Side-chain changes in a nanobody against a Lacticaseibacillus ACT domain-containing protein

Target sequence: MNVIVSVFGQDRVGIVAAIAAALAKENVNILEITQSIFKGNFTMMISAQLPEDADFATIRDHLQTAAAQLEMTVQMQRQELFDAMHKL

Starting nanobody (VHH) sequence: QVQLVESGGGVVQAGGSLRLSCAASGSISGIAMMAWYRQAPGNVRRLVAAIFPEINDINYEDSVRGRFTISRDNAENTVSLQMNSLKPEDTAIYYCNVLALLKGTSRYKSSWGQGTQVTVSS

Here is the predicted structure of the unmutated complex.
């Protein structure tokens, strides 16, 4: 299952590595990351692939918990839902 | 432009050891993750071990913890996996994976090695 992970918060050192570590613990395959900083606000978009036996809600909840420890907000969306929302 | 060269696979008896190595080269300005994955026949590719240099963190799959050791040579952008006490269940194609910041960009790209076969006979 392909997903888009969006990360938002205040810019700080090590965000990419920390989020990558949280995804790796869930056996999530990271395909590509793009990031941007705007007025001190960090945004990041991750293209990723969940394992075939993964529970989407469980992975999302674990990732949100890990991101909260970094004072970051995380959203995870199925690729097809993300595509539908951005074609409007 | 990130290229990965893997080595060290082979055939070994149960209880034996192997060491895998992977060297990353290309236009890299930083490394967020270096990892080993494996894929057994009929299964999905799964994480075995990962090292995260910028945060000094290492992650292992539960089934290999205490038997496998991931390590990195920062000067050569080389990641290694020392595999001890090998079991037939460890038989798989092992892939190197590197998440690297491309030089001159704000993009990280995940790159994969070609895979190296590890076969553990009972």
């Amino acid at each position: 299952m392909n997903v888009i992970v969006s990360v938002f918060g205040q810019d700080r050192v090590g965000i990419v590595a920390a989020i990558a570590a949280a995804l790796a613990k869930e056996n999530v395959n990271i395909l590509e990351i793009t990031q941007s900083i705007f007025k001190g606000n960090f945004t990041m978009m991750i293209s990723a692939q969940l394992p075939e036996d993964a529970d989407f809600a469980t992975i999302r909840d674990h990732l949100q918990t890990a991101a909260a420890q970094l004072e970051m907000t995380v959203q995870m969306q199925r690729q097809e839902l993300f595509d539908a929302m951005h074609k409007l | 432009q990130v290229q990965l060269v893997e080595s060290g696979g082979g055939v070994v008896q149960a209880g034996g050891s192997l060491r895998l190595s992977c060297a990353a080269s290309g236009s890299i300005s930083g490394i967020a993750m270096m990892a080993w994955y494996r894929q057994a026949p009929g299964n999905v590719r799964r994480l075995v071990a990962a090292i995260f240099p910028e945060i000094n963190d290492i992650n292992y799959e539960d089934s290999v913890r205490g038997r496998f050791t991931i390590s990195r040579d920062n000067a050569e952008n080389t990641v290694s996996l020392q595999m001890n006490s090998l079991k037939p269940e460890d038989t798989a194609i092992y892939y190197c994976n590197v998440l690297a910041l491309l030089k001159g960009t704000s993009r990280y790209k995940s790159s994969w090695g070609q895979g190296t076969q590890v076969t553990v006979s009972s």

The site combined a target helix running through Val16, Ala17, Ala20, Ala21, Ala24 and Lys25 with a strand from Asn29 to Gln35 and nearby loops. The binder's CDR2 lay against the helix, its CDR3 ran along the strand, and its framework reached the loops. Numbering is sequential along each chain, with no antibody scheme. Nothing was measured: all structures and binding effects were computational predictions. Each candidate was made from the best design so far, called the template, and compared with it.

The first candidate combined Glu54 to Phe, Leu99 to Ile and Arg107 to Gln, and was flagged as probably far looser than the template. The binder's Glu54 had only grazed target Ala17, while Leu99 had packed on target Ile30 and Ile33, and Arg107 had formed a salt bridge with target Glu32. No reliable pose emerged, so the loss could not be traced to any one change.

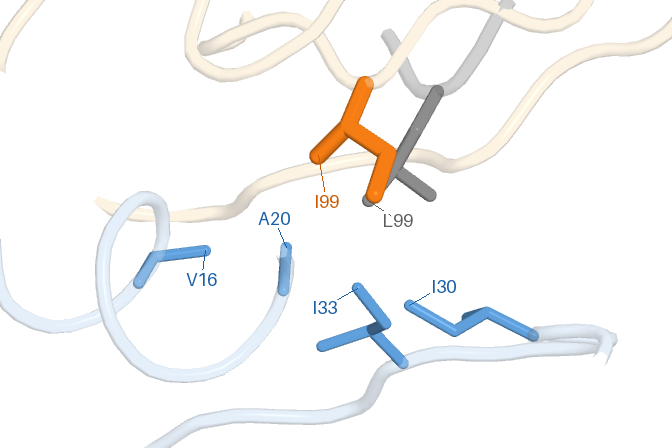
Leu99 to Ile near target Val16, Ala20, Ile30 and Ile33, with the old side chain gray, the new one orange and target residues blue. Throughout, dashed lines are the polar contacts of just the one model drawn; a bond that most other predictions lack is treated as absent in the text.

Tyr108 to Phe in the binder was predicted to be on par with the template. Both rings packed on target Val16 and Ile33, and the backbone hydrogen bond with Ile33 remained. The hydroxyl apparently added little in this setting.

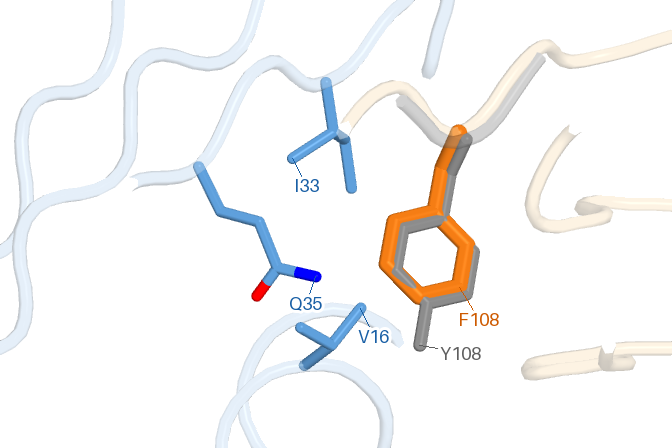
Tyr108 to Phe beside target Val16, Ile33 and Gln35.

Phe52 to Glu, Leu99 to Phe and Tyr108 to Met were evaluated together, and gave a far looser binder in the model. The binder's Phe52, in CDR2, had covered target Ala20, Ala21 and Ala24, a nonpolar patch ill suited to a carboxylate. Both CDR3 residues that packed on target Ile33 were also replaced, however, and the complex could not be modelled with confidence.

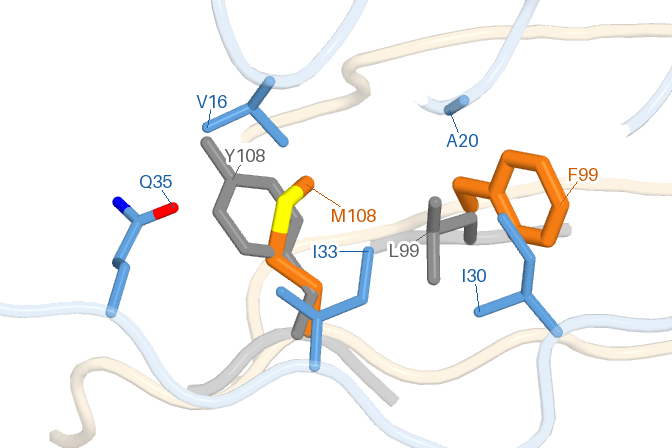
Tyr108 to Met and Leu99 to Phe among target Val16, Ala20, Ile30 and Ile33.

With Ala32 to Lys, Asn59 to Arg and Leu99 to Gly, computed affinity declined sharply. The binder's Ala32 had brushed target Val16 and Ala17, and Asn59 had rested on target Lys25. No dependable pose was found. A charge facing nonpolar residues, a positive charge beside a lysine and the missing leucine side chain were all plausible causes.

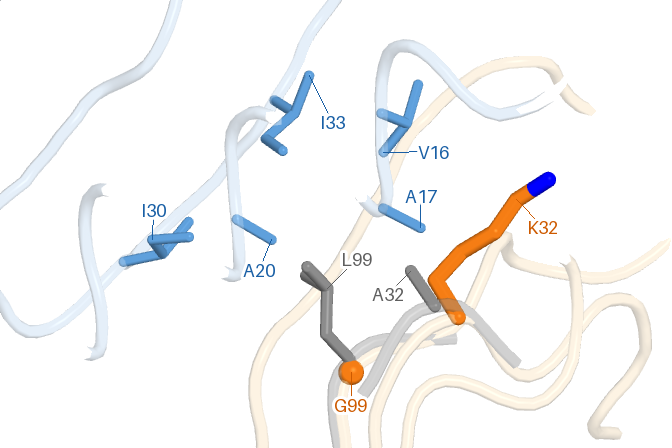
Leu99 to Gly and Ala32 to Lys near target Val16, Ala17, Ile30 and Ile33.

Introduced into the binder, Ser106 to Asp left predicted affinity about the same. Serine had only skimmed target Ile33 through Gln35. Aspartate packed on Gln35 and made a backbone hydrogen bond with it, and the binder's Arg107 gained packing on target Glu32. These added contacts brought no clear benefit, and the template stayed.

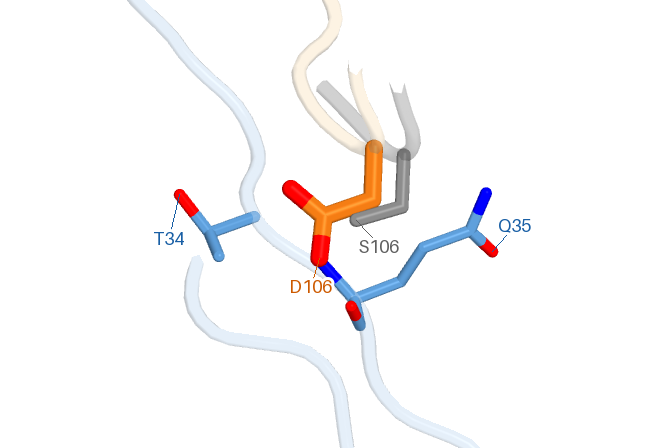
Ser106 to Asp beside target Thr34 and Gln35.

The Tyr108 to Leu candidate came out at predicted parity. Leucine kept the packing on target Val16 and Ile33 and the backbone bond with Ile33, although framework Val44 lost its contact with target Glu52. Position 108 seemed to need nonpolar bulk, but not necessarily a ring.

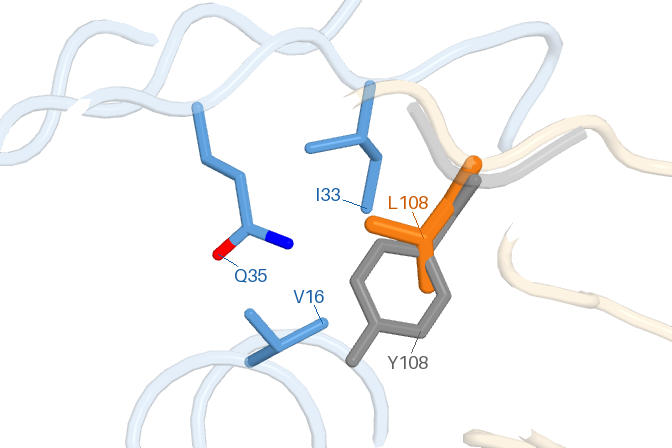
Tyr108 to Leu beside target Val16, Ile33 and Gln35.

Asp57 to Glu, Leu99 to Tyr and Ser110 to Lys were flagged together as probably looser than the template. The binder's Asp57 had made only glancing contact with target Ala21 and Lys25. Ser110 had sat against the strand, hydrogen bonding to the backbones of target Ile30 and Leu31. Larger residues at 99 and 110 may have crowded that strand, but the pose was too uncertain to tell.

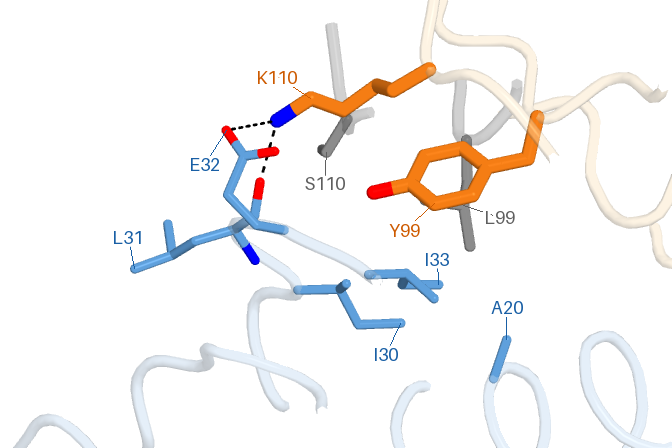
Leu99 to Tyr and Ser110 to Lys along target Ile30, Leu31, Glu32 and Ile33.

Leu99 to Phe alone made what was likely a far poorer binder. Leucine had packed on target Ile30 and Ile33, whereas phenylalanine yielded no trustworthy pose. Since both are hydrophobic, the spot probably demanded a particular size and shape. This change could by itself have accounted for the loss in the earlier candidate that contained it.

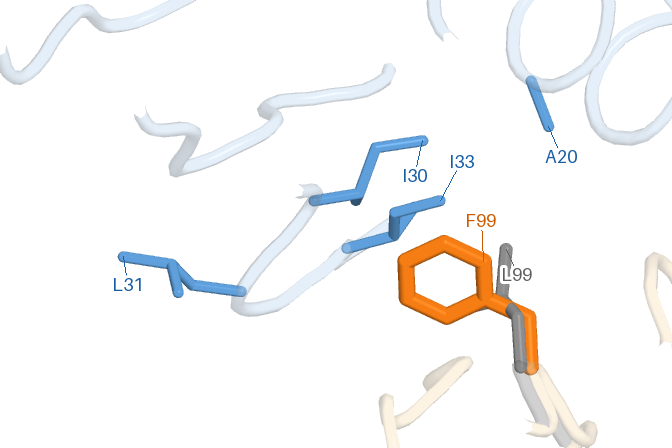
Leu99 to Phe near target Ala20, Ile30, Leu31 and Ile33.

Next came Phe52 to Asp, Tyr108 to Ile and Ser110 to Leu, and the resulting binder was predicted to be far looser. The changes replaced the ring over the target's helix alanines with a charge and altered both residues whose backbones paired with target Leu31 and Ile33. With no settled pose, their effects could not be separated.

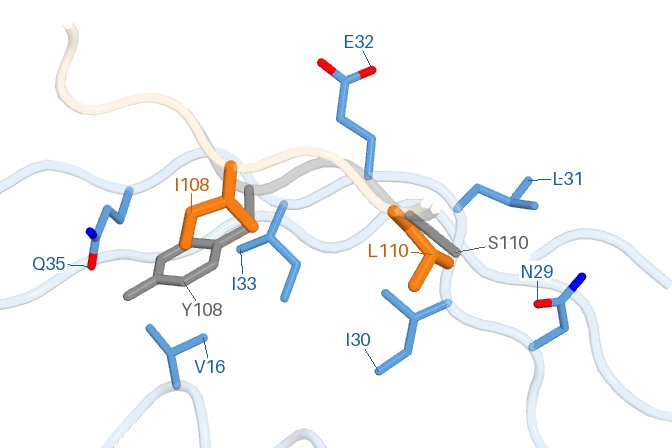
Tyr108 to Ile and Ser110 to Leu, laid onto the earlier design's pose, near target Val16, Ile30, Leu31 and Ile33.

In silico, Ala32 to Val improved affinity over the template. Alanine at this CDR1 position had hardly reached target Val16 and Ala17, and valine packed on both, probably filling a small nonpolar gap. The binder's Tyr108 also gained a hydrogen bond to target Gln35. This candidate became the template.

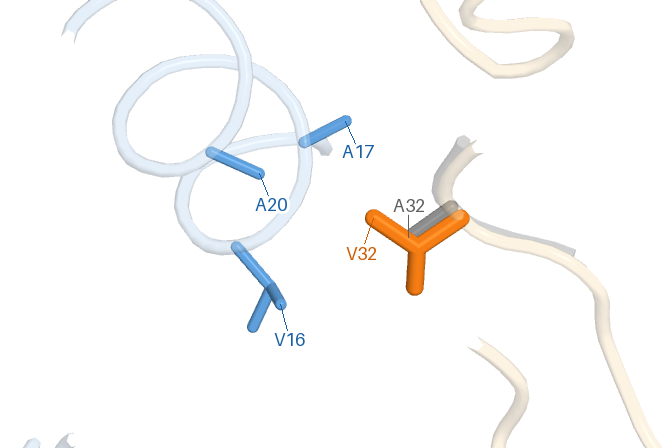
Ala32 to Val against target Val16, Ala17 and Ala20.

Introduced together, Val32 to Leu, Ser106 to Leu and Ser110 to Val compromised predicted affinity. Leu32 reached further, to target Ala20, and the binder's Phe52 picked up target Ala24, which it no longer packed on in this template. But Leu106 and Val110 lost the serines' hydrogen bonds to the backbones of target Gln35 and Ile30, keeping only the backbone-to-backbone pairing, and Tyr108 lost its hold on Gln35. The extra nonpolar contact apparently did not make up for this.

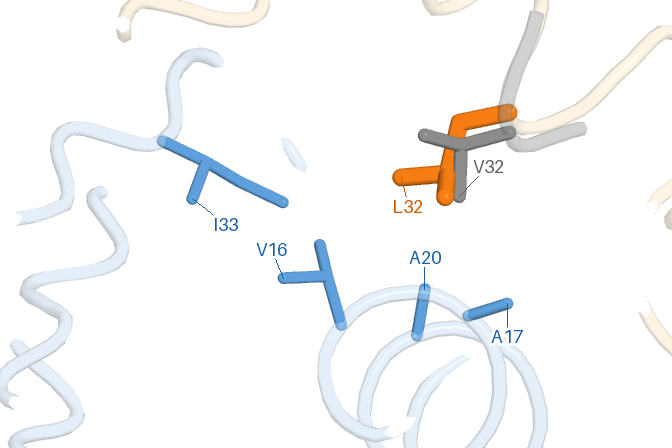
Val32 to Leu near target Val16, Ala17, Ala20 and Ile33.

The candidate with Asn59 to Thr, Ser106 to Asn and Arg107 to Lys showed a predicted affinity gain. Thr59 packed on target Lys25, which Asn59 only grazed in this template, and Asn106 kept serine's hydrogen bonds with target Gln35. Lys107 gave up the salt bridge with target Glu32, and the binder's Val44 lost target Glu52. The contacts did not readily explain the gain, though the bridge seemed dispensable. All three changes were carried forward.

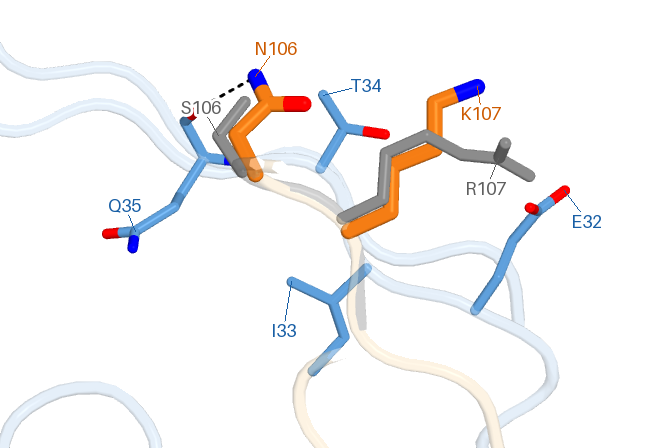
Ser106 to Asn and Arg107 to Lys along target Glu32, Ile33, Thr34 and Gln35.

Ser110 to Gln was flagged as probably looser than the template. Glutamine still hydrogen bonded to the backbone of target Ile30 and packed on that residue, but the packing and backbone pairing with target Leu31 were gone. The longer side chain may have pushed the two backbones apart. A new salt bridge from the binder's Lys107 to target Glu32 did not compensate.

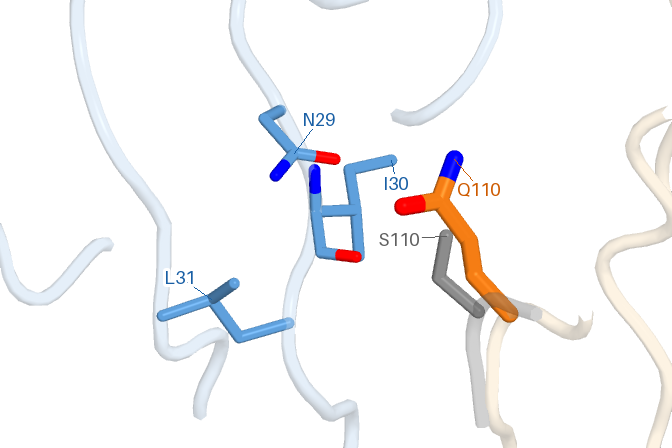
Ser110 to Gln beside target Asn29, Ile30 and Leu31.

Leu99 to Gly, Asn106 to Leu and Ser110 to Ala in the binder were predicted to bind far more poorly. Neither Gly99 nor Ala110 held a lasting target contact, while Leu106 packed on target Gln35 and kept a backbone hydrogen bond to it. The binder's Tyr108 left target Val16 and Gln35 for Ile30, perhaps drifting toward the space leucine had vacated.

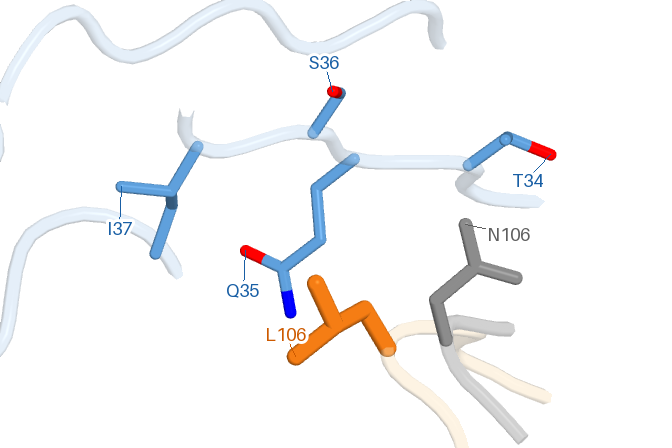
Asn106 to Leu near target Thr34, Gln35, Ser36 and Ile37.

Phe52 to Tyr, Asn106 to Asp and Tyr108 to Phe were evaluated as a set, giving a looser binder in the prediction. Tyr52 kept target Ala21 but lost Ala20, and framework Leu47 lost target Ala24. Asp106 and Phe108 retained their backbone pairing, but each gave up a hydrogen bond to target Gln35. Both residues had been tolerated singly in the starting design, which cast suspicion on Tyr52, although the Gln35 bonds formed since then could also have mattered.

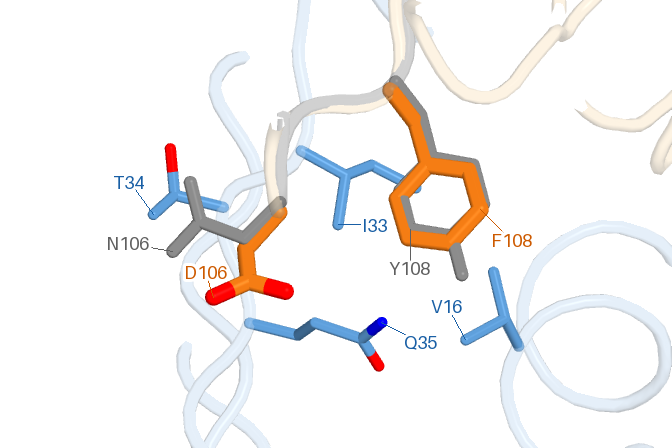
Tyr108 to Phe and Asn106 to Asp near target Val16, Ile33, Thr34 and Gln35.

With Tyr108 to Trp, modelled affinity declined relative to the template. Tryptophan kept the packing on target Val16, Ile33 and Gln35 and the backbone bond with Ile33, and the binder's Val44 regained target Glu52. The hydrogen bond to Gln35 disappeared. That loss, or a poorer fit of the larger ring, may have been responsible.

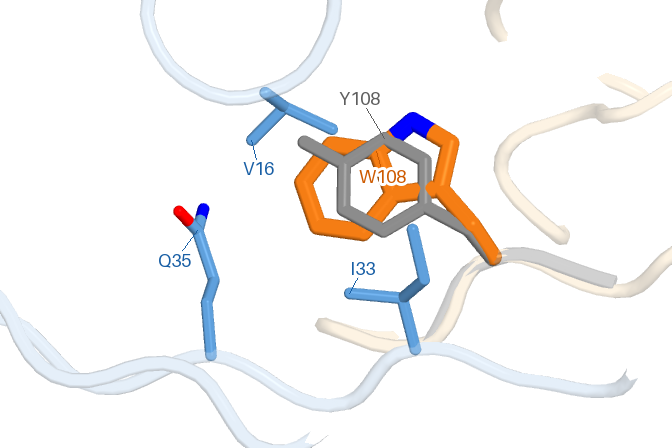
Tyr108 to Trp beside target Val16, Ile33 and Gln35.

Introduced into the binder, Ser110 to Gly improved predicted affinity. Glycine gave up serine's hydrogen bond to target Ile30 and its packing on Leu31, but kept the backbone pairing with Leu31. Framework Trp112 gained a hydrogen bond to target Asn29. Removing the side chain may have let this stretch settle against the strand, consistent with the loss seen for glutamine. This candidate became the template.

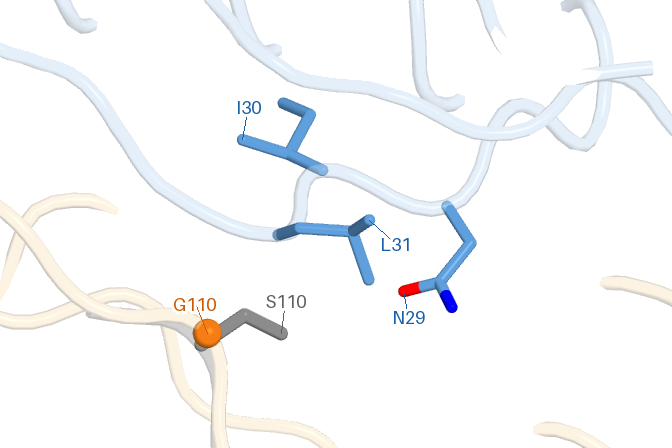
Ser110 to Gly beside target Asn29, Ile30 and Leu31.

The candidate with Phe52 to Asp, Leu99 to Gln and Gly110 to Ser showed a large predicted affinity loss. It put polar groups where the binder had packed on target Ala20, Ala21, Ile30 and Ile33, and restored a side chain beside target Leu31. No credible pose resulted. Lost hydrophobic packing was a likely cause, though no change was isolated.

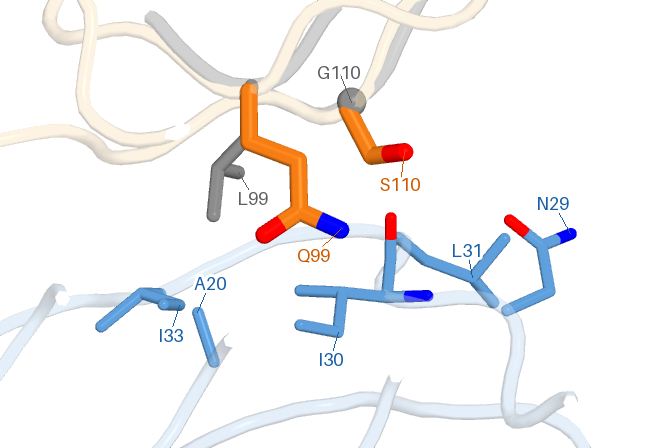
Leu99 to Gln and Gly110 to Ser, laid onto the earlier design's pose, near target Ala20, Ile30, Leu31 and Ile33.

The best design overall carried Ala32 to Val, Asn59 to Thr, Ser106 to Asn, Arg107 to Lys and Ser110 to Gly. It was predicted to bind far better than the start, with a confidently modelled interface.

Final sequence: QVQLVESGGGVVQAGGSLRLSCAASGSISGIVMMAWYRQAPGNVRRLVAAIFPEINDITYEDSVRGRFTISRDNAENTVSLQMNSLKPEDTAIYYCNVLALLKGTNKYKGSWGQGTQVTVSS

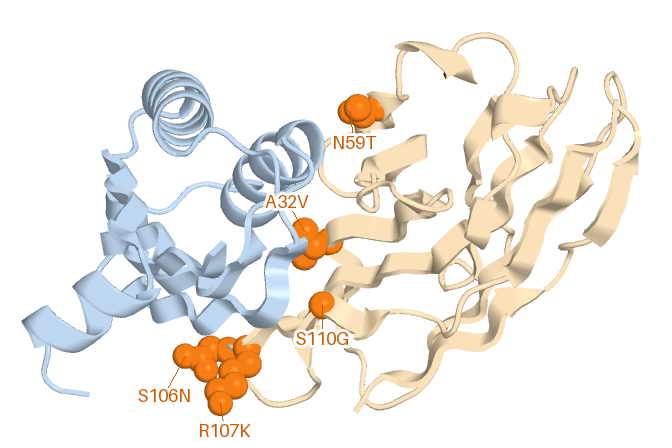
The final complex, with the target pale blue, the binder pale orange and the side chains that differ from the start as orange spheres.

Against the target's helix, the predictions favored nonpolar side chains of fitting size: valine at binder position 32 on Val16 and Ala17, and phenylalanine at 52 over Ala20 and Ala21. They favored leucine at 99 on target Ile30 and Ile33. Every candidate that replaced Leu99 or Phe52 fared worse, although only Leu99 to Phe was tested alone.

Along the target's strand, the predictions favored backbone pairing of binder positions 106, 108 and 110 with Gln35, Ile33 and Leu31. That went with a small polar residue at 106, tyrosine at 108 (phenylalanine and leucine matched it in the starting design) and glycine at 110. Around the edge of the final model, the binder's Asp57 and Thr59 met target Lys25, Arg46 formed a salt bridge with target Asp53, Leu47 held target Ala24 and Asn27, and Trp112 bonded to target Asn29.

The predictions argued against phenylalanine at 99, tryptophan at 108, a long side chain at 110 and, less directly, charges facing the nonpolar patches. They gave little reason to preserve the salt bridge to target Glu32, or to add contacts at the expense of the backbone pairing.